# Shaping a minibinder for a DUF2521 family protein

Our target is a DUF2521 family protein, or possibly one domain of it: MAEVLSFYQLKTKRDVTLEKKLLRTLSLQQVTAASEKFTKKLFPFADDPAGIMSDGCIDFAIEAFLAGGRYGESSKYGESFDDIKKRSFQEEAELIEELAGCLQSWGICSVWSGKCHVYIHLQRIFLSMWWQEGFRESEKRHKLRLH

We start from this 69-residue minibinder: QSFVSLFAKNMTIEEVESRIEYLESVLEYHEERAKEDYDPELVKEVIEIIKEFIEEFEEVLEEKKKEEQ

Co-folded model of the target and the binder:
């Protein structure tokens, strides 16, 4: 019990502090606009009256942004961008699979049953752009600290 | 404004070129699957979206090259 709480407290404290600082740099208006344009491009004739698809894409964009920010902290230890990106590949794949699962549960992929994989690369483009934004913001923040 | 243009100010020329190269490889993959997939209308729609993204990144690339000259 005490060891588990201590681990979670230490991890949560570090992750939460970094995440709060990164989120302050994120424009919610930009995230919302990009997510709406992304869903409109993928599903131009789909109805989204409750904003379920758009809200879901916003959540995934924020998760990708925070993921990139976590890896941007690693660059302060001299690791190359290519090596950092290789380490992040599995986490990105998991986010992409989760987004695909949400799109399927929202009924978007029901007509395309078993065909969500054709969207996987577009989902990767969307999420990777946010990942890179988070990486840049975190990298910039650490560089300023080293002065 | 396009999806790509929302990020345009933060991308370097090298990043834009990398995204175009990636999308071109994705396009080639889907064009090959369109020959083999029994649901070619779905694959065709995705191909069109990929082509639109490539065009948007190419526009950003041209703008950035002009800015750096």
């Amino acid at each position: 019990m005490a060891e588990v709480l201590s681990f979670y407290q230490l991890k949560t404290k570090r992750d939460v502090t970094l995440e709060k600082k990164l989120l302050r740099t994120l424009s919610l208006q930009q995230v919302t606009a990009a997510s709406e344009k992304f869903t409109k491009k993928l599903f131009p004739f789909a109805d989204d009256p409750a904003g379920i698809m758009s809200d879901g894409c916003i959540d995934f964009a924020i998760e990708a942004f925070l993921a990139g920010g976590r890896y941007g902290e690693s660059s302060k230890y001299g690791e190359s961008f290519d090596d950092i990106k290789k380490r992040s590949f599995q986490e990105e794949a998991e986010l992409i699979e989760e987004l695909a699962g949400c799109l399927q549960s929202w009924g978007i992929c029901s007509v395309w049953s078993g065909k969500c994989h054709v969207y996987i690369h577009l989902q990767r483009i969307f999420l990777s752009m946010w990942w890179q934004e988070g990486f840049r913001e975190s990298e910039k923040r650490h560089k300023l600290r080293l002065h | 404004q396009s999806f790509v243009s929302l990020f345009a100010k933060n991308m370097t020329i090298e990043e834009v070129e990398s995204r175009i190269e990636y999308l071109e490889s994705v396009l080639e993959y889907h064009e090959e699957r369109a020959k083999e997939d029994y649901d070619p209308e779905l694959v065709k729609e995705v191909i069109e979206i990929i082509k639109e993204f490539i065009e948007e990144f190419e526009e950003v690339l041209e703008e950035k090259k002009k800015e750096e000259q």

The site is a largely helical surface, formed by target residues from Gln30 to Leu42 and from Lys115 to Lys140, with greasy side chains lying among charged ones. Every structure and outcome here is computed, with each effect inferred from a predicted interface and nothing measured.

Each trial modifies the best design so far, which we call the incumbent. Replacements are always in the binder.

## 1. Gln1→Tyr and Glu15→Gln

We begin with the first residue and an acid in helix 2. The starting design has no reliable placement on the target, so neither has known partners. Our calculations indicate that the pair disfavors complex formation. The placement stays uncertain, leaving no contacts to explain why.

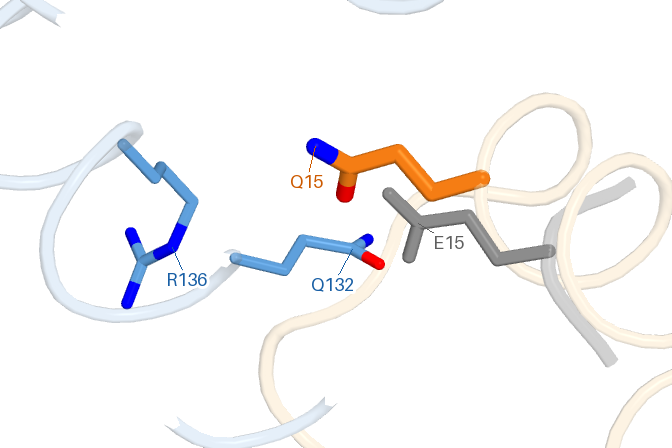
Glu15→Gln near target Gln132 and Arg136, with the old side chain gray, the new one orange and target residues blue. The close-ups each come from a single predicted structure, whose polar contacts are dashed; the text goes by what most predictions agree on, which may be fewer bonds.

## 2. Gln1→Trp and Asn10→His

These two loop residues likewise have no established contacts. With both replacements in place, the binder appears to underperform the incumbent. It still finds no convincing position, and we keep the starting design.

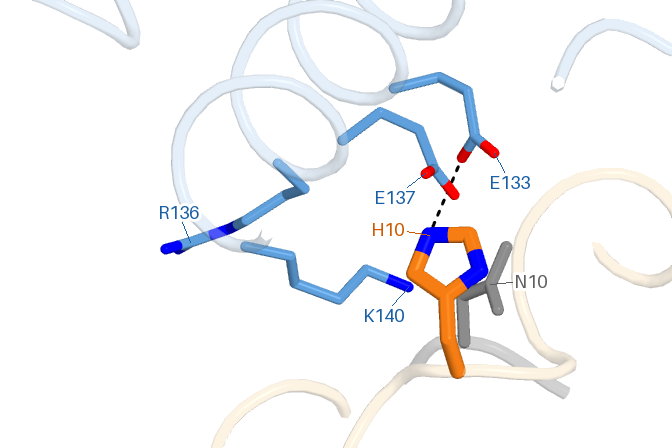
Asn10→His, with the old binder laid onto the new pose, near target Glu133, Arg136, Glu137 and Lys140.

## 3. Val43→His

Val43, in helix 3, has no known partner either. Following this replacement, the binder is predicted to bind far more tightly, and it becomes the incumbent.

We now have a defined interface, yet His43 only grazes target Val118, too little to explain the gain. Perhaps it helps indirectly, by influencing how the helix sits.

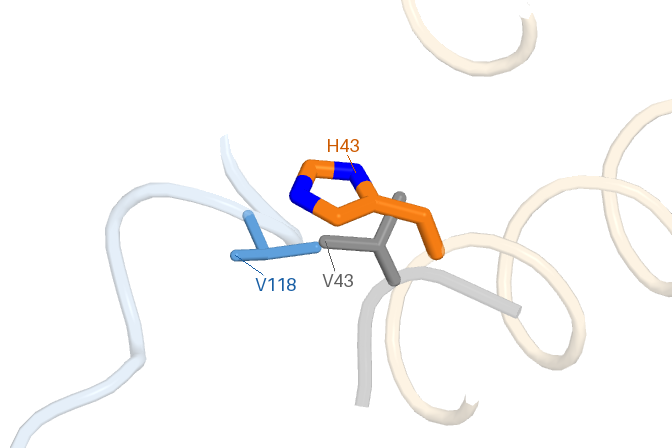
Val43→His beside target Val118.

## 4. Ser2→Gln

Ser2, in the opening loop, brushes target Lys37. The calculations indicate that glutamine here disfavors the complex. It brushes the same lysine, so the contacts offer no explanation.

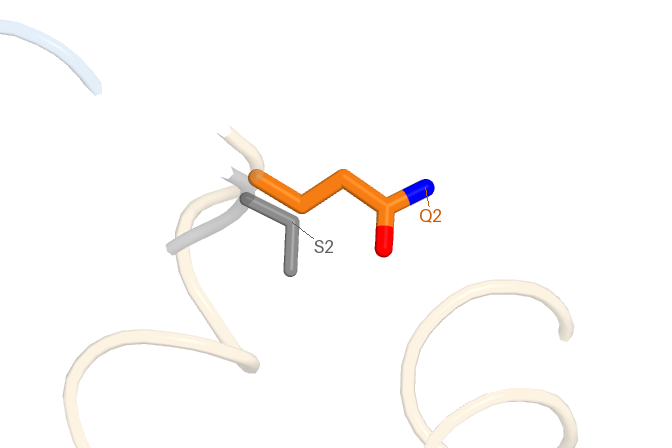
Ser2→Gln, with no target residue close enough to draw.

## 5. Ser2→Asp and Phe3→Glu

Next to that serine, Phe3 of helix 1 rests against target Ala34, Phe38, Phe126 and Met129. With both acids in place, the modelled binder falls far short of the incumbent.

Its placement becomes unreliable. Burying a carboxylate among nonpolar side chains is probably costly, though Asp2 may share the blame.

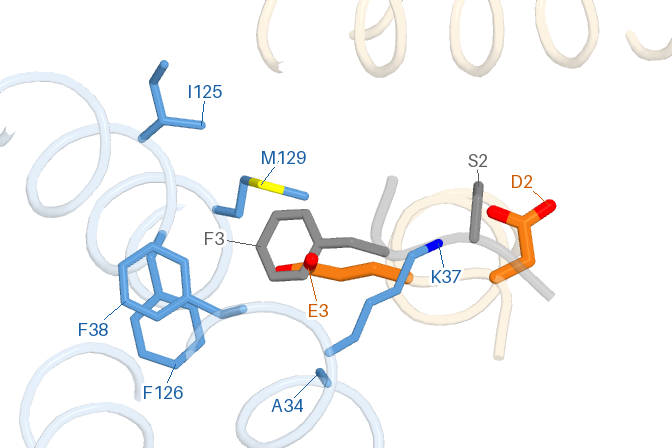
Phe3→Glu and Ser2→Asp, with target Ala34, Lys37, Phe38, Ile125, Phe126 and Met129.

## 6. Phe7→Asn and Arg19→Lys

Phe7, in helix 1, lies against target Ala34, Met129 and Trp130. Arg19, in helix 2, hydrogen-bonds to target Ser128 and Gln132 and leans on Ser128 and Met129. Following these replacements, we expect weaker binding.

Asn7 keeps Met129 and Trp130 but loses Ala34. Lys19 keeps the side-chain hydrogen bonds, but loses the packing and a bond to Ser128's backbone. Binder Leu6 also slips from target Gln30 and Lys37. Either smaller side chain could be loosening the fit.

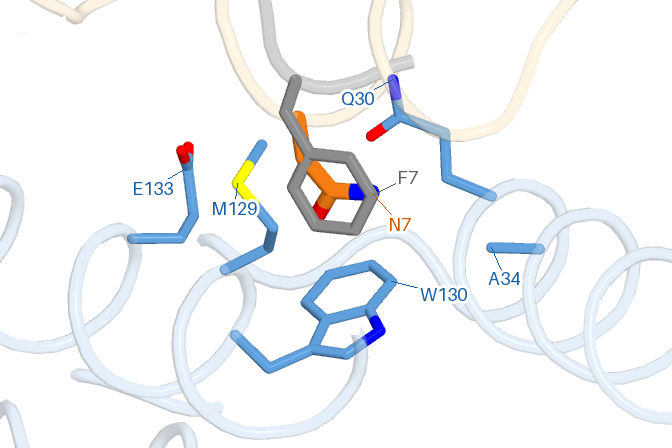
Phe7→Asn, with target Gln30, Ala34, Met129, Trp130 and Glu133.

## 7. Glu15→Gln and His43→Ile

Glu15 now forms a salt bridge with target Arg136 and a hydrogen bond with Gln132, while His43 grazes Val118. Our calculations indicate that this pair strongly disfavors complex formation.

The binder loses its defined position. Glutamine lacks the charge for a salt bridge, and isoleucine is beta-branched like the original valine, so either could be responsible.

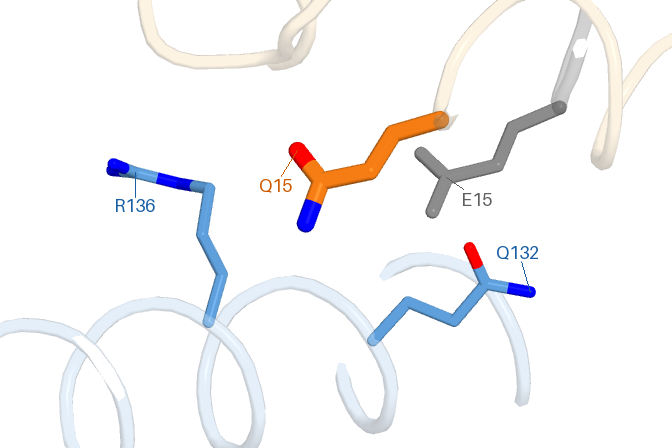
Glu15→Gln, with target Gln132 and Arg136.

## 8. Phe7→Ile and Glu45→Arg

Phe7 covers target Ala34, Met129 and Trp130, and Glu45, in helix 3, just reaches target Tyr119. With isoleucine and arginine in place, the binder appears much weaker than the incumbent in the prediction.

No trustworthy interface remains. Isoleucine may fit poorly where a flat ring lay, but the charge reversal at 45 clouds that reading.

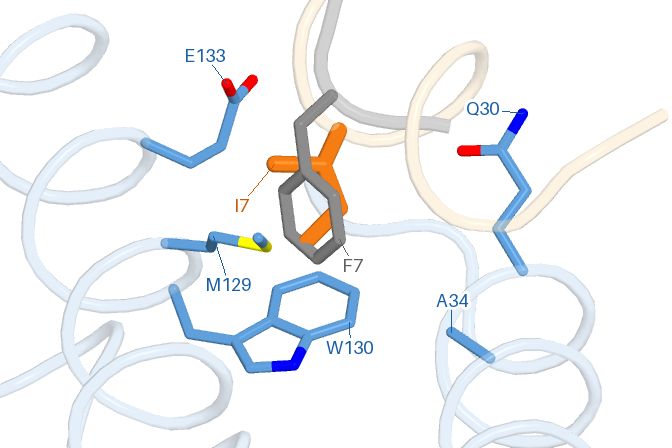
Phe7→Ile, with target Gln30, Ala34, Met129, Trp130 and Glu133.

## 9. Phe57→Trp

Phe57, in helix 3, sits against target Met129. Following its replacement by tryptophan, the binder is predicted to bind far less tightly.

Its placement turns uncertain. The larger indole probably crowds either the interface or the binder's own helices.

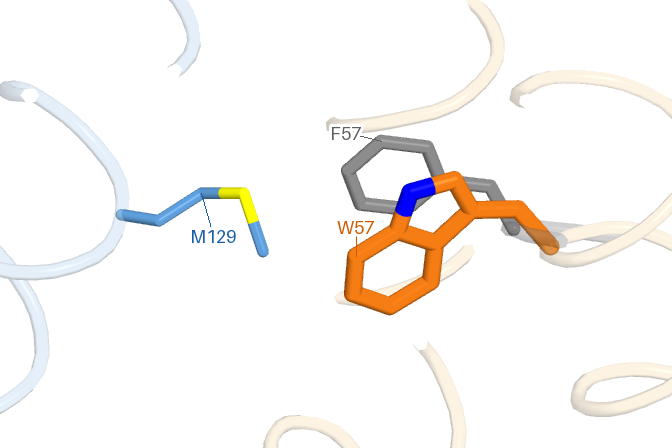
Phe57→Trp beside target Met129.

## 10. Phe3→Val

We return to the ring that meets target Ala34, Phe38, Phe126 and Met129. The calculations indicate that valine strongly disfavors the complex.

The binder no longer settles anywhere convincingly. This lone replacement suggests that being hydrophobic is not enough here, and that the ring's reach and shape matter.

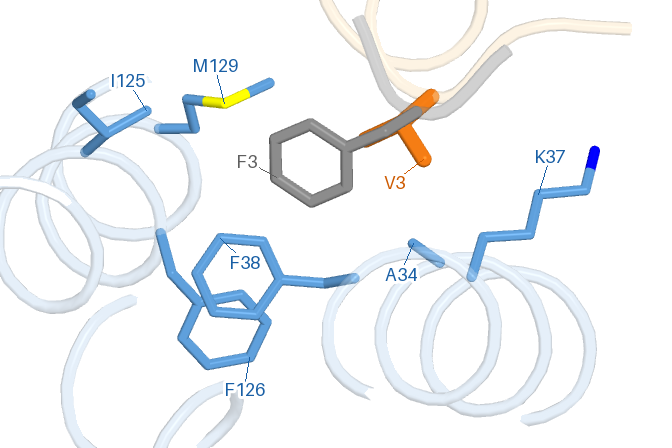
Phe3→Val, with target Ala34, Lys37, Phe38, Ile125, Phe126 and Met129.

## 11. Leu6→Asn and Glu45→Phe

Leu6, in helix 1, nestles against target Ala33, Ala34 and Lys37, and its backbone hydrogen-bonds to Gln30. Glu45 skims target Tyr119. With both replaced, the modelled binder trails the incumbent badly.

The binder's new Phe45 reaches target Pro44 and Tyr119, but Asn6 holds no lasting contact. Binder Asn10 also loses its hydrogen bond to target Glu133, and binder Glu56 its salt bridge to Lys41. Plausibly, the new packing cannot repay these losses.

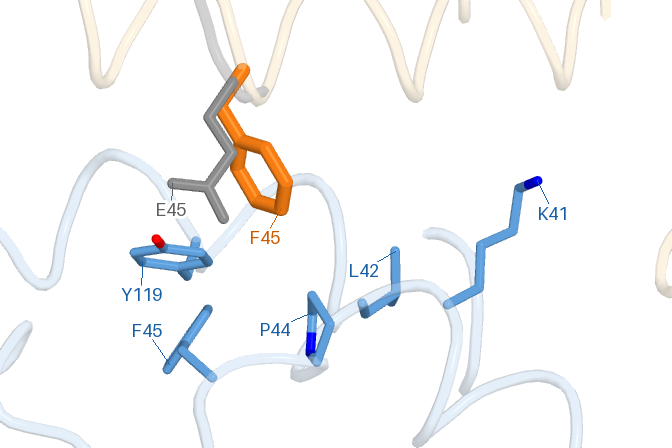
Binder Glu45→Phe, with the target's Lys41, Leu42, Pro44, Phe45 and Tyr119.

## 12. Phe3→Ile and Glu56→Lys

Phe3 occupies its nonpolar patch, and Glu56, in helix 3, pairs with target Lys41. Following these replacements, predicted binding is far weaker.

The interface is again undefined. Isoleucine may share valine's shortcomings, and Lys56 would put like charges together. We cannot separate the two effects.

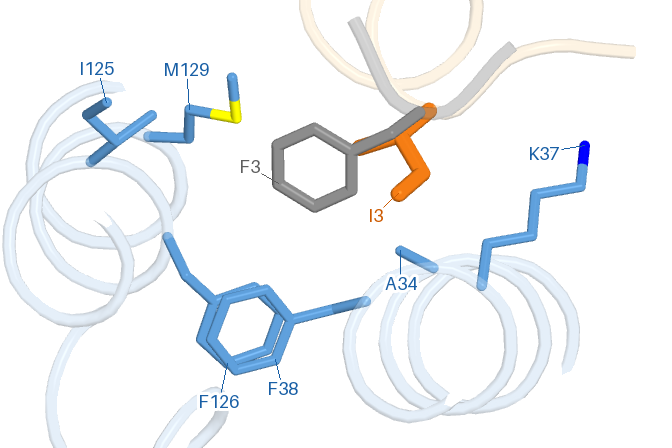
Phe3→Ile, with target Ala34, Lys37, Phe38, Ile125, Phe126 and Met129.

## 13. Ser2→Gln and Arg19→Gln

Ser2 brushes target Lys37, while Arg19 engages Ser128, Met129 and Gln132. Our calculations indicate that the two glutamines disfavor complex formation.

Gln2 still brushes Lys37, and Gln19 keeps only the hydrogen bond to Gln132. Elsewhere, binder Tyr29 and His30 gain contact with target His121, and binder Val46 with Leu122, while other contacts lapse. Reduced coverage at 19 may hurt, but Ser2→Gln was already unfavorable alone.

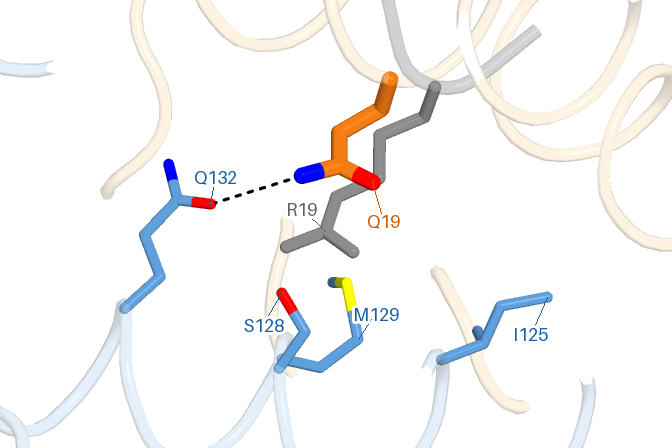
Arg19→Gln, with target Ile125, Ser128, Met129 and Gln132.

## 14. Phe7→Ala

Here we trim the ring lying on target Ala34, Met129 and Trp130 to a methyl group. With alanine in place, the binder appears, by calculation, far weaker than the incumbent.

It loses its defined position, suggesting that the ring's packing matters. Asparagine preserved a placement where isoleucine did not, each alongside another replacement, so greasiness alone seems a poor guide.

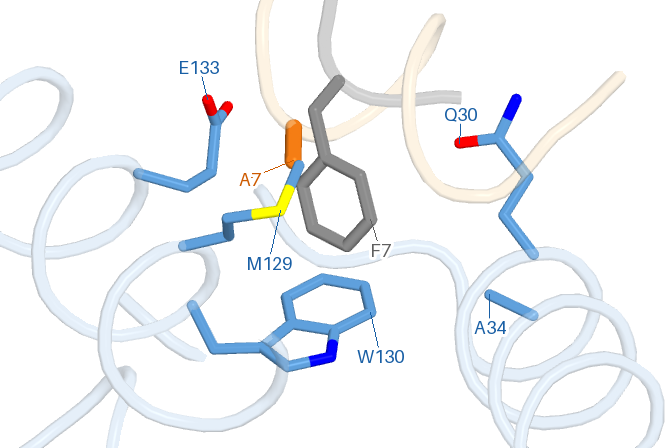
Phe7→Ala, with target Gln30, Ala34, Met129, Trp130 and Glu133.

## 15. Leu23→Asn and Val26→Phe

In helix 2, Leu23 touches target Ile125 and Val26 touches target His121. Following these replacements, the binder is predicted to bind far more tightly, and both pass into the new incumbent.

Asn23 still meets Ile125, while Phe26 spreads across His121, Arg124 and Ile125. That broader coverage is a plausible cause, though neither replacement is tested alone. Binder Tyr29, His30 and Val46 gain the same contacts as in trial 13, so those are unlikely to be the whole explanation. Binder Glu15 loses its hydrogen bond to target Gln132.

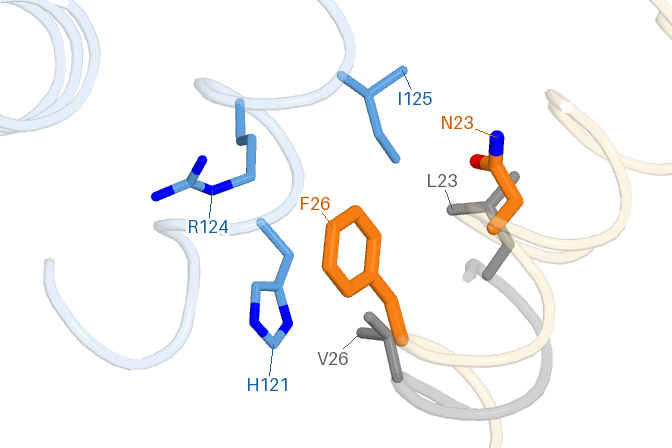
Val26→Phe and Leu23→Asn, with target His121, Arg124 and Ile125.

## 16. Arg19→Trp and Asp39→Tyr

Arg19 engages target Ser128, Met129 and Gln132, and Asp39, in a loop, forms a salt bridge with target Lys115. The calculations indicate that the two aromatics favor complex formation, and we keep both.

Trp19 lies across Ile125, Ser128 and Met129 and still hydrogen-bonds to Gln132. Tyr39 trades the salt bridge for packing against Lys115 and Val118. Binder Met11 now reaches target Met129, while Phe3 loses target Phe38. Added packing probably outweighs the lost polar contacts, though we cannot divide the credit.

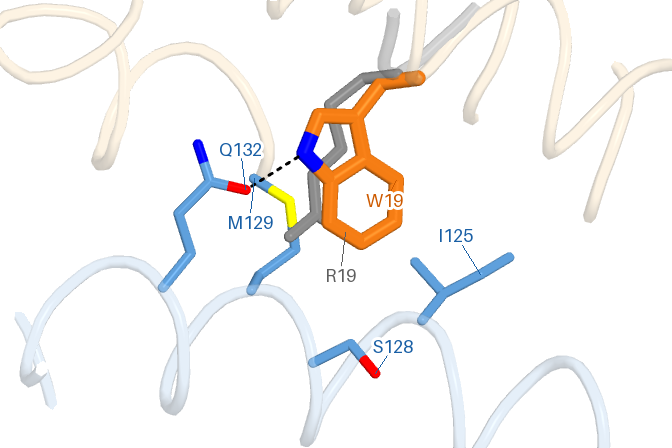
Arg19→Trp, with target Ile125, Ser128, Met129 and Gln132.

## The best design

The design from trial 16 is the best overall, with a confidently modelled interface and far stronger predicted binding than the start. It carries Arg19→Trp, Leu23→Asn, Val26→Phe, Asp39→Tyr and Val43→His.

Here is its sequence: QSFVSLFAKNMTIEEVESWIEYNESFLEYHEERAKEDYYPELHKEVIEIIKEFIEEFEEVLEEKKKEEQ

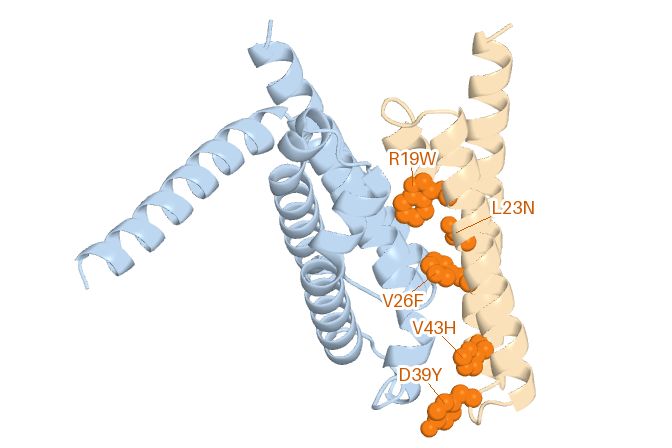
The final complex, with the target pale blue, the binder pale orange and side chains that differ from the start as orange spheres.

## What this target wants

The predictions favor phenylalanine at binder positions 3, 7 and 57, gathered around target Met129, with Leu6 alongside on target Ala33, Ala34 and Lys37. They favor broad aromatics at 19, 26 and 39, covering the target from Lys115 to Met129, although each arrived with another replacement. Histidine is preferred at 43, for reasons the contacts leave open.

Around that packing, the best model pairs binder Glu15 with target Arg136, binder Glu52 and Glu56 with target Lys41, and binder Asn10 with target Glu133 and Glu137.

The predictions argue against shrinking the rings at 3 and 7, enlarging the one at 57, or putting glutamine at 2. More tentatively, since these come from paired replacements, they discourage an acid at 3, a small polar residue at 6, a beta-branched one at 43, and removing the negative charge at 15 or 56.